Mutations in a minibinder against the KRAB domain of zinc finger protein 717

The target was the KRAB domain of human zinc finger protein 717.

Target sequence: VSFEEVAVHFTWEEWQDLDDAQRTLYRDVMLETYSSLVSLGHYITKPEMIFKLEQGAEPWIVEETPNLRLSA

Starting binder sequence: MSEEEREKIAAEKFEILKEILKMIEKLLIERIEEGLDNYVKEAEEIVKELKEKYADIKKFDKIIKAFEPLKNLLKREVEKFKKELKAEQ

Every structure and outcome here reflects a computed prediction of the interface, not a laboratory measurement.

The first variant, p.Pro69Lys in the binder's third helix, gave a large predicted gain. Lys69 kept the proline's contact with target Val6 and added a hydrogen bond to the backbone of target Ala7, while binder Lys65 reached target Val8. Both the new bond and the removal of a proline from a helix may have helped. This became the best design so far.

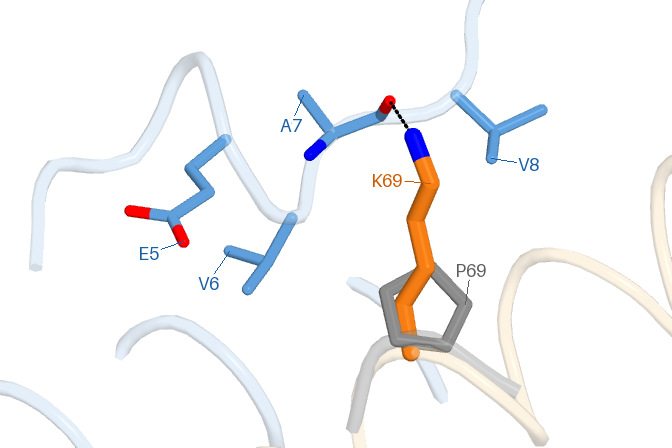
The p.Pro69Lys site with target Glu5, Val6, Ala7 and Val8, showing the old side chain in gray, the new one in orange and target residues in blue. The close-ups each come from a single predicted structure, whose polar contacts are dashed; the text goes by what most predictions agree on, which may be fewer bonds.

Combining p.Glu25Tyr in the first helix with p.Leu70Lys in the third produced a large predicted loss. Glu25 had hydrogen-bonded to target Ser36, and Leu70 had rested against target Val29, Glu32 and Thr33. The variant could not be placed reliably on the target, so its contacts were unknown. Burying a charge at position 70 was one possible cause.

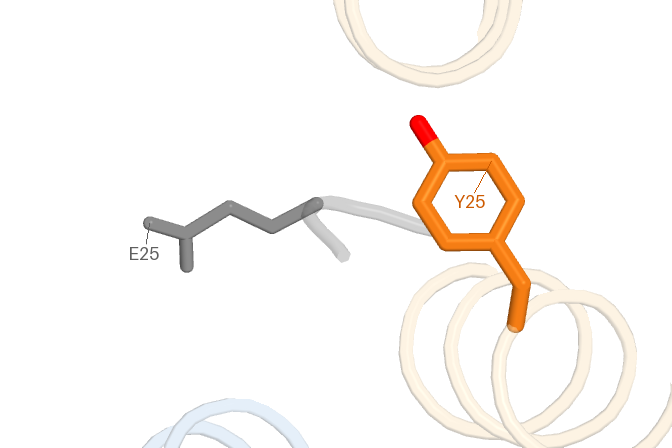
The p.Glu25Tyr site, with the old binder superimposed on the new pose and no target residue near enough to draw.

With p.Glu7Lys in the first helix, predicted affinity increased slightly. Glu7 had lain near target Asp19, another negative charge, and the lysine replaced that likely repulsion with a salt bridge. Binder loop residue Lys58 also gained a salt bridge to target Asp17. The mutation was carried forward.

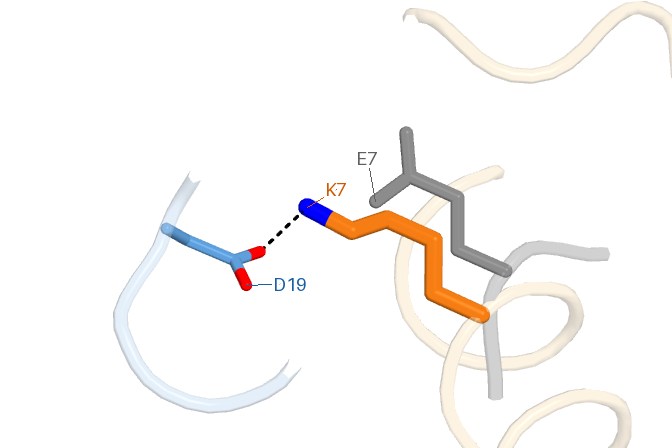
The p.Glu7Lys site beside target Asp19.

A variant pairing p.Ile29Leu in the first helix with p.Phe67Leu in the third scored below the best design so far. The leucines kept their predecessors' partners, target Ser39 and Val29 respectively, and contacts elsewhere were both gained and lost. The contacts did not clearly explain the loss, and neither mutation was kept.

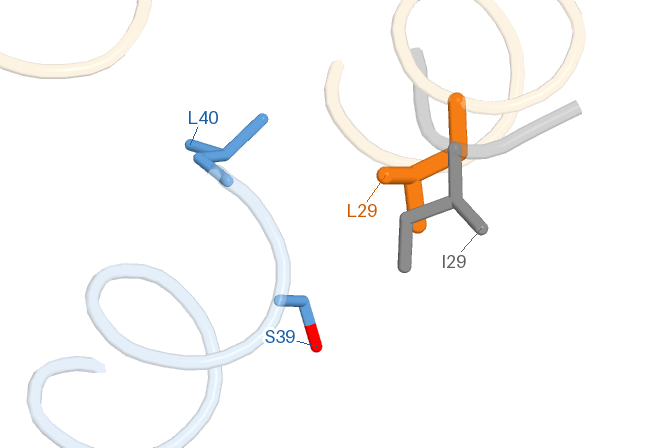
The p.Ile29Leu site with target Ser39 and Leu40.

Together, p.Ile29Val and p.Leu70Ala left predicted affinity about the same. Binder Val29 still met target Ser39, whereas Ala70 only grazed target Val29 and Thr33 and no longer reached Glu32. Leucine's bulk thus seemed dispensable in this pairing, but the variant was not adopted.

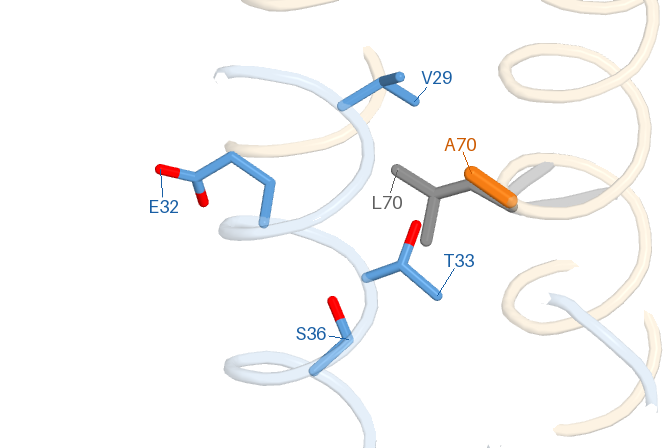
The p.Leu70Ala site with target Val29, Glu32, Thr33 and Ser36.

The combination of p.Glu25Lys and p.Leu73Ile scored level with the best design so far. Lys25 formed a salt bridge with target Glu32, relieving a like-charge pairing, and hydrogen-bonded to target Ser35 instead of Ser36 and Ser39. In the third helix, Ile73 kept target Leu37 but exchanged Val1 for Val6. Binder Lys69 lost its bond to the target backbone, so gains and losses may have cancelled. The pair was set aside.

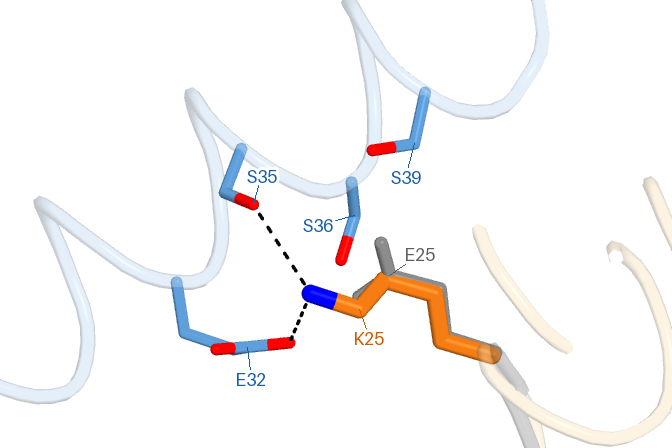
The p.Glu25Lys site with target Glu32, Ser35, Ser36 and Ser39.

Introducing p.Lys18Gln with p.Leu70Ala brought a slight predicted loss. In the first helix, Lys18 had formed a salt bridge with target Asp28; Gln18 instead bonded to that residue's backbone and touched target Glu32. Ala70 again made only marginal contact. Either change could have been responsible, and both were dropped.

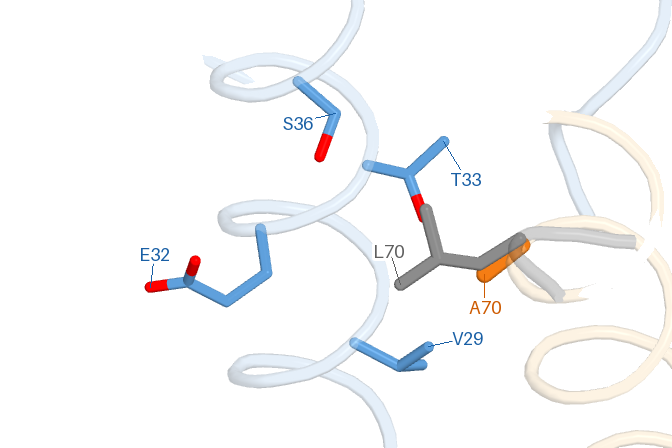
Target Val29, Glu32, Thr33 and Ser36 around the p.Leu70Ala site.

Predicted affinity was essentially unchanged by p.Phe14Leu with p.Phe67Tyr. Leu14, in the first helix, preserved the contact with target Leu25. Tyr67 stayed against target Val29, and its hydroxyl allowed a hydrogen bond to the backbone of target Leu25. Losses elsewhere, including the salt bridge from binder Lys7 to target Asp19, perhaps offset this. The variant was not retained.

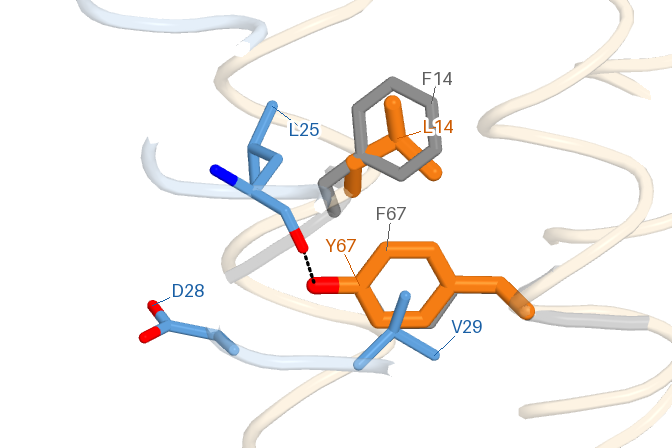
The p.Phe67Tyr and p.Phe14Leu sites with target Leu25, Asp28 and Val29.

The variant carrying p.Lys18Leu and p.Lys69Asn was expected to be a slightly stronger binder. Leu18 gave up the salt bridge to target Asp28 and lay against both Asp28 and Glu32, while binder Glu15 no longer sat near the like charge of target Asp28. Asn69 still bonded to the target backbone, now at Val6 rather than Ala7. Both mutations entered the best design so far.

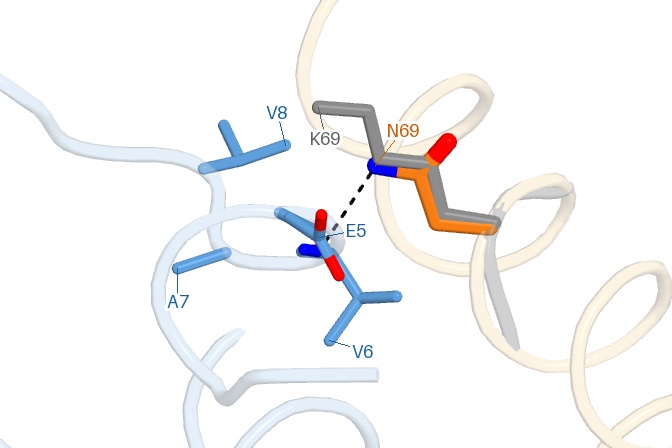
The p.Lys69Asn site with target Glu5, Val6, Ala7 and Val8.

Predicted affinity decreased with p.Phe14Val and p.Asn69Phe. Val14 still touched target Leu25, and Phe69 covered target Val6 and Val8, but its ring could not supply the asparagine's hydrogen bond. That missing bond was a plausible cause, although the smaller residue at position 14 may also have mattered. Neither was kept.

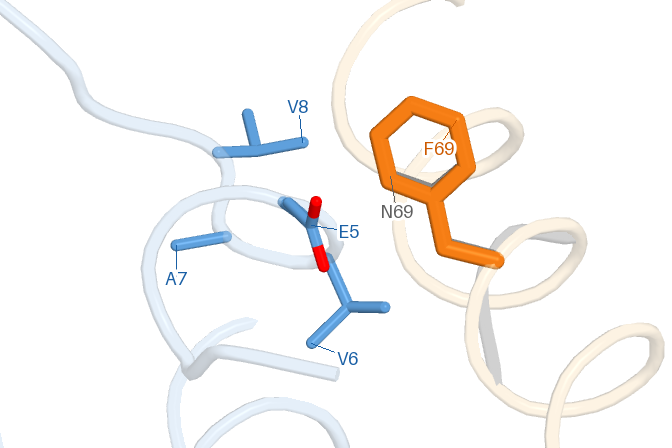
The p.Asn69Phe site with target Glu5, Val6, Ala7 and Val8.

On its own, p.Asn69Lys made no appreciable difference to predicted affinity. The hydrogen bond moved from the backbone of target Val6 back to that of Ala7, so either donor appeared to serve. This suggested that the earlier slight gain had come mainly from binder Leu18. Asn69 stayed in the design.

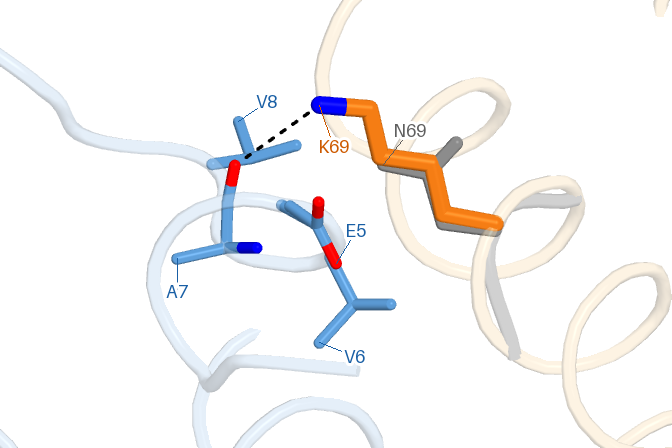
The p.Asn69Lys site with target Glu5, Val6, Ala7 and Val8.

The single mutation p.Ala66Met, in the third helix, scored far below the best design so far. Ala66 had fitted against target Val8 and Val29, and methionine reached further, to Tyr26 and Met30. However, binder Leu70 lost target Val29 and binder Leu73 lost target Val1. The longer side chain probably wedged the helix away from the target, and alanine was retained.

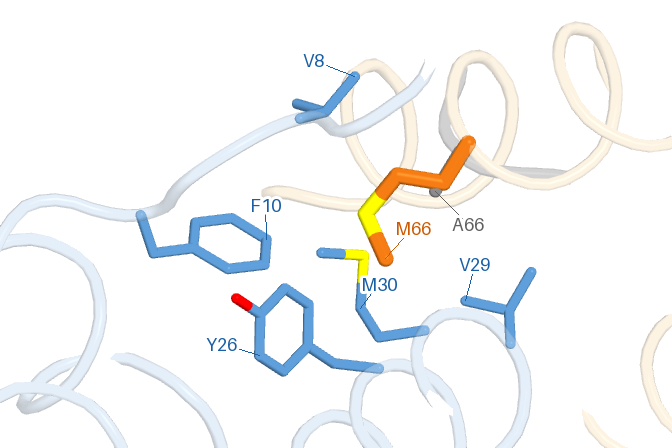
The p.Ala66Met site with target Val8, Phe10, Tyr26, Val29 and Met30.

The p.Asn69Val variant was expected to be a weaker binder. Valine maintained the contact with target Val6 but had no side-chain donor for its backbone, which supported the inference that this hydrogen bond mattered. Binder Lys58 and Lys59 also lost their salt bridges to target Asp17. The mutation was discarded.

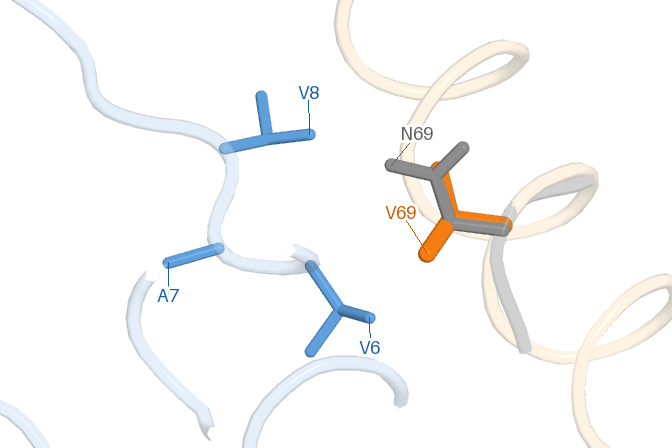
The p.Asn69Val site with target Val6, Ala7 and Val8.

When p.Asn69Tyr was combined with p.Glu77Leu, predicted affinity decreased sharply. Tyr69 lay over target Val6 and Val8 without bonding to the backbone. Further along the third helix, Leu77 kept the contact with target Leu40 but lost the glutamate's hydrogen bond to target His42. Each mutation removed a polar interaction, so the cost could not be assigned to either, and both were left out.

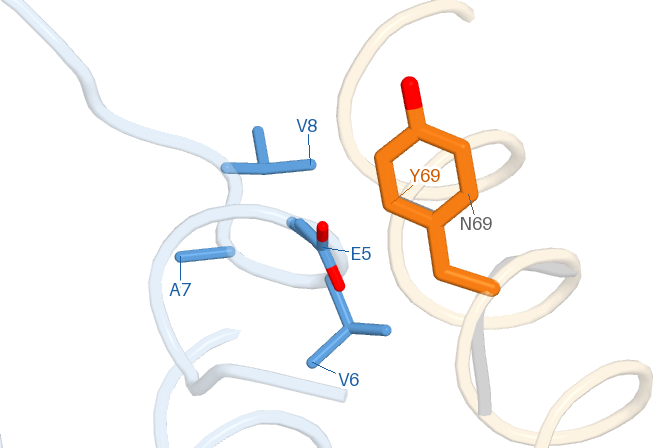
The p.Asn69Tyr site with target Glu5, Val6, Ala7 and Val8.

A variant with p.Ile29Val and p.Phe60Met scored slightly above the best design so far. Binder Val29 kept the contact with target Ser39. Met60, early in the third helix, only brushed target Gln22, against which the phenylalanine had rested. Binder Phe67 gained target Leu25, so a small repositioning may have helped, though the mutated residues' own contacts offered no explanation. Both mutations were carried forward.

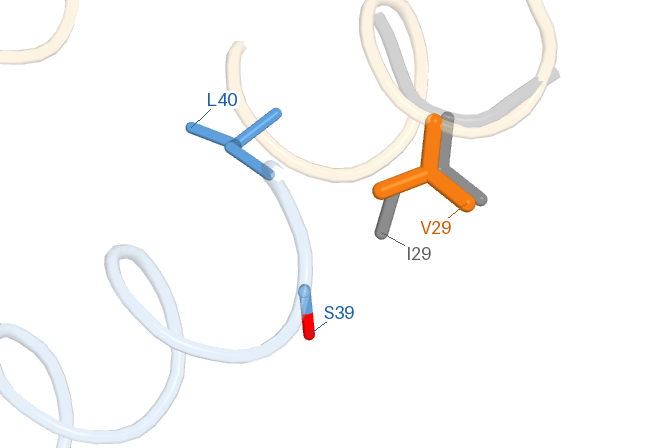
The p.Ile29Val site with target Ser39 and Leu40.

The pair p.Phe14Tyr and p.Ala66Tyr led to a large predicted loss. Tyr14 remained against target Leu25. Where Ala66 had touched only target Val8, Tyr66 also met Val6, Ala7, Val29 and Met30 and hydrogen-bonded to Thr33. As with methionine, the added contacts probably reflected crowding, although the effect of Tyr14 was not separated. The variant was dropped.

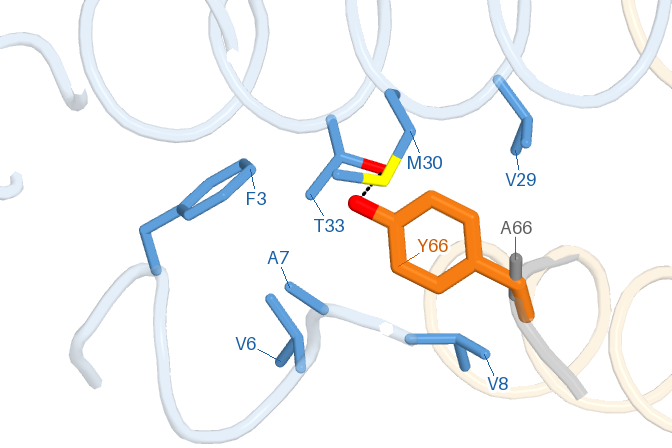
The p.Ala66Tyr site with target Phe3, Val6, Ala7, Val8, Val29, Met30 and Thr33.

With p.Ile63Ser in the third helix, the design was expected to be a weaker binder. Ile63 had leaned on target Gln22, whereas serine made only a glancing contact with target Phe10, and binder Phe67 lost target Leu25. A small polar residue apparently filled this space less well, and isoleucine stayed.

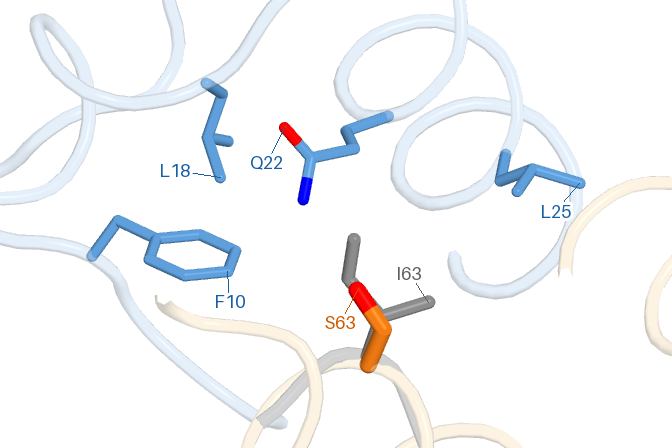
The p.Ile63Ser site with target Phe10, Leu18, Gln22 and Leu25.

The best design overall carried p.Glu7Lys, p.Lys18Leu, p.Ile29Val, p.Phe60Met and p.Pro69Asn relative to the start. It scored far above the starting design, and its interface was predicted with confidence.

Final binder sequence: MSEEERKKIAAEKFEILLEILKMIEKLLVERIEEGLDNYVKEAEEIVKELKEKYADIKKMDKIIKAFENLKNLLKREVEKFKKELKAEQ

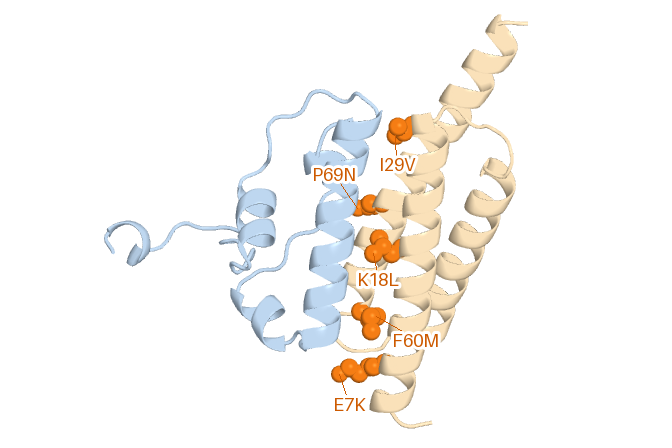
The whole final complex, with the target in pale blue, the binder in pale orange and side chains that differ from the start as orange spheres.

Taken together, the predictions favored a binder whose third helix lay closely against target Val6, Val8 and Val29. The clearest preferences were a hydrogen-bond donor, asparagine or lysine, at binder position 69 to meet the target's loop backbone, a small alanine at 66, and isoleucine over serine at 63. Binder Phe14, Phe67, Leu70 and Leu73 supplied the surrounding nonpolar contacts, and each tolerated a substitution in at least one pairing.

Positive charge suited the target's acidic Glu14, Asp17 and Asp19, which paired with binder Lys62, Lys58 and Lys7 respectively. At target Asp28, however, binder Leu18 served at least as well as a salt bridge. Binder Glu25 and Glu77 added hydrogen bonds, though neither was tested alone. The predictions argued against proline or valine at position 69, bulk at 66 and a negative charge facing target Asp19. Less certainly, because they appeared only in paired mutations, aromatic residues at 69 and lysine at 70 were also disfavored.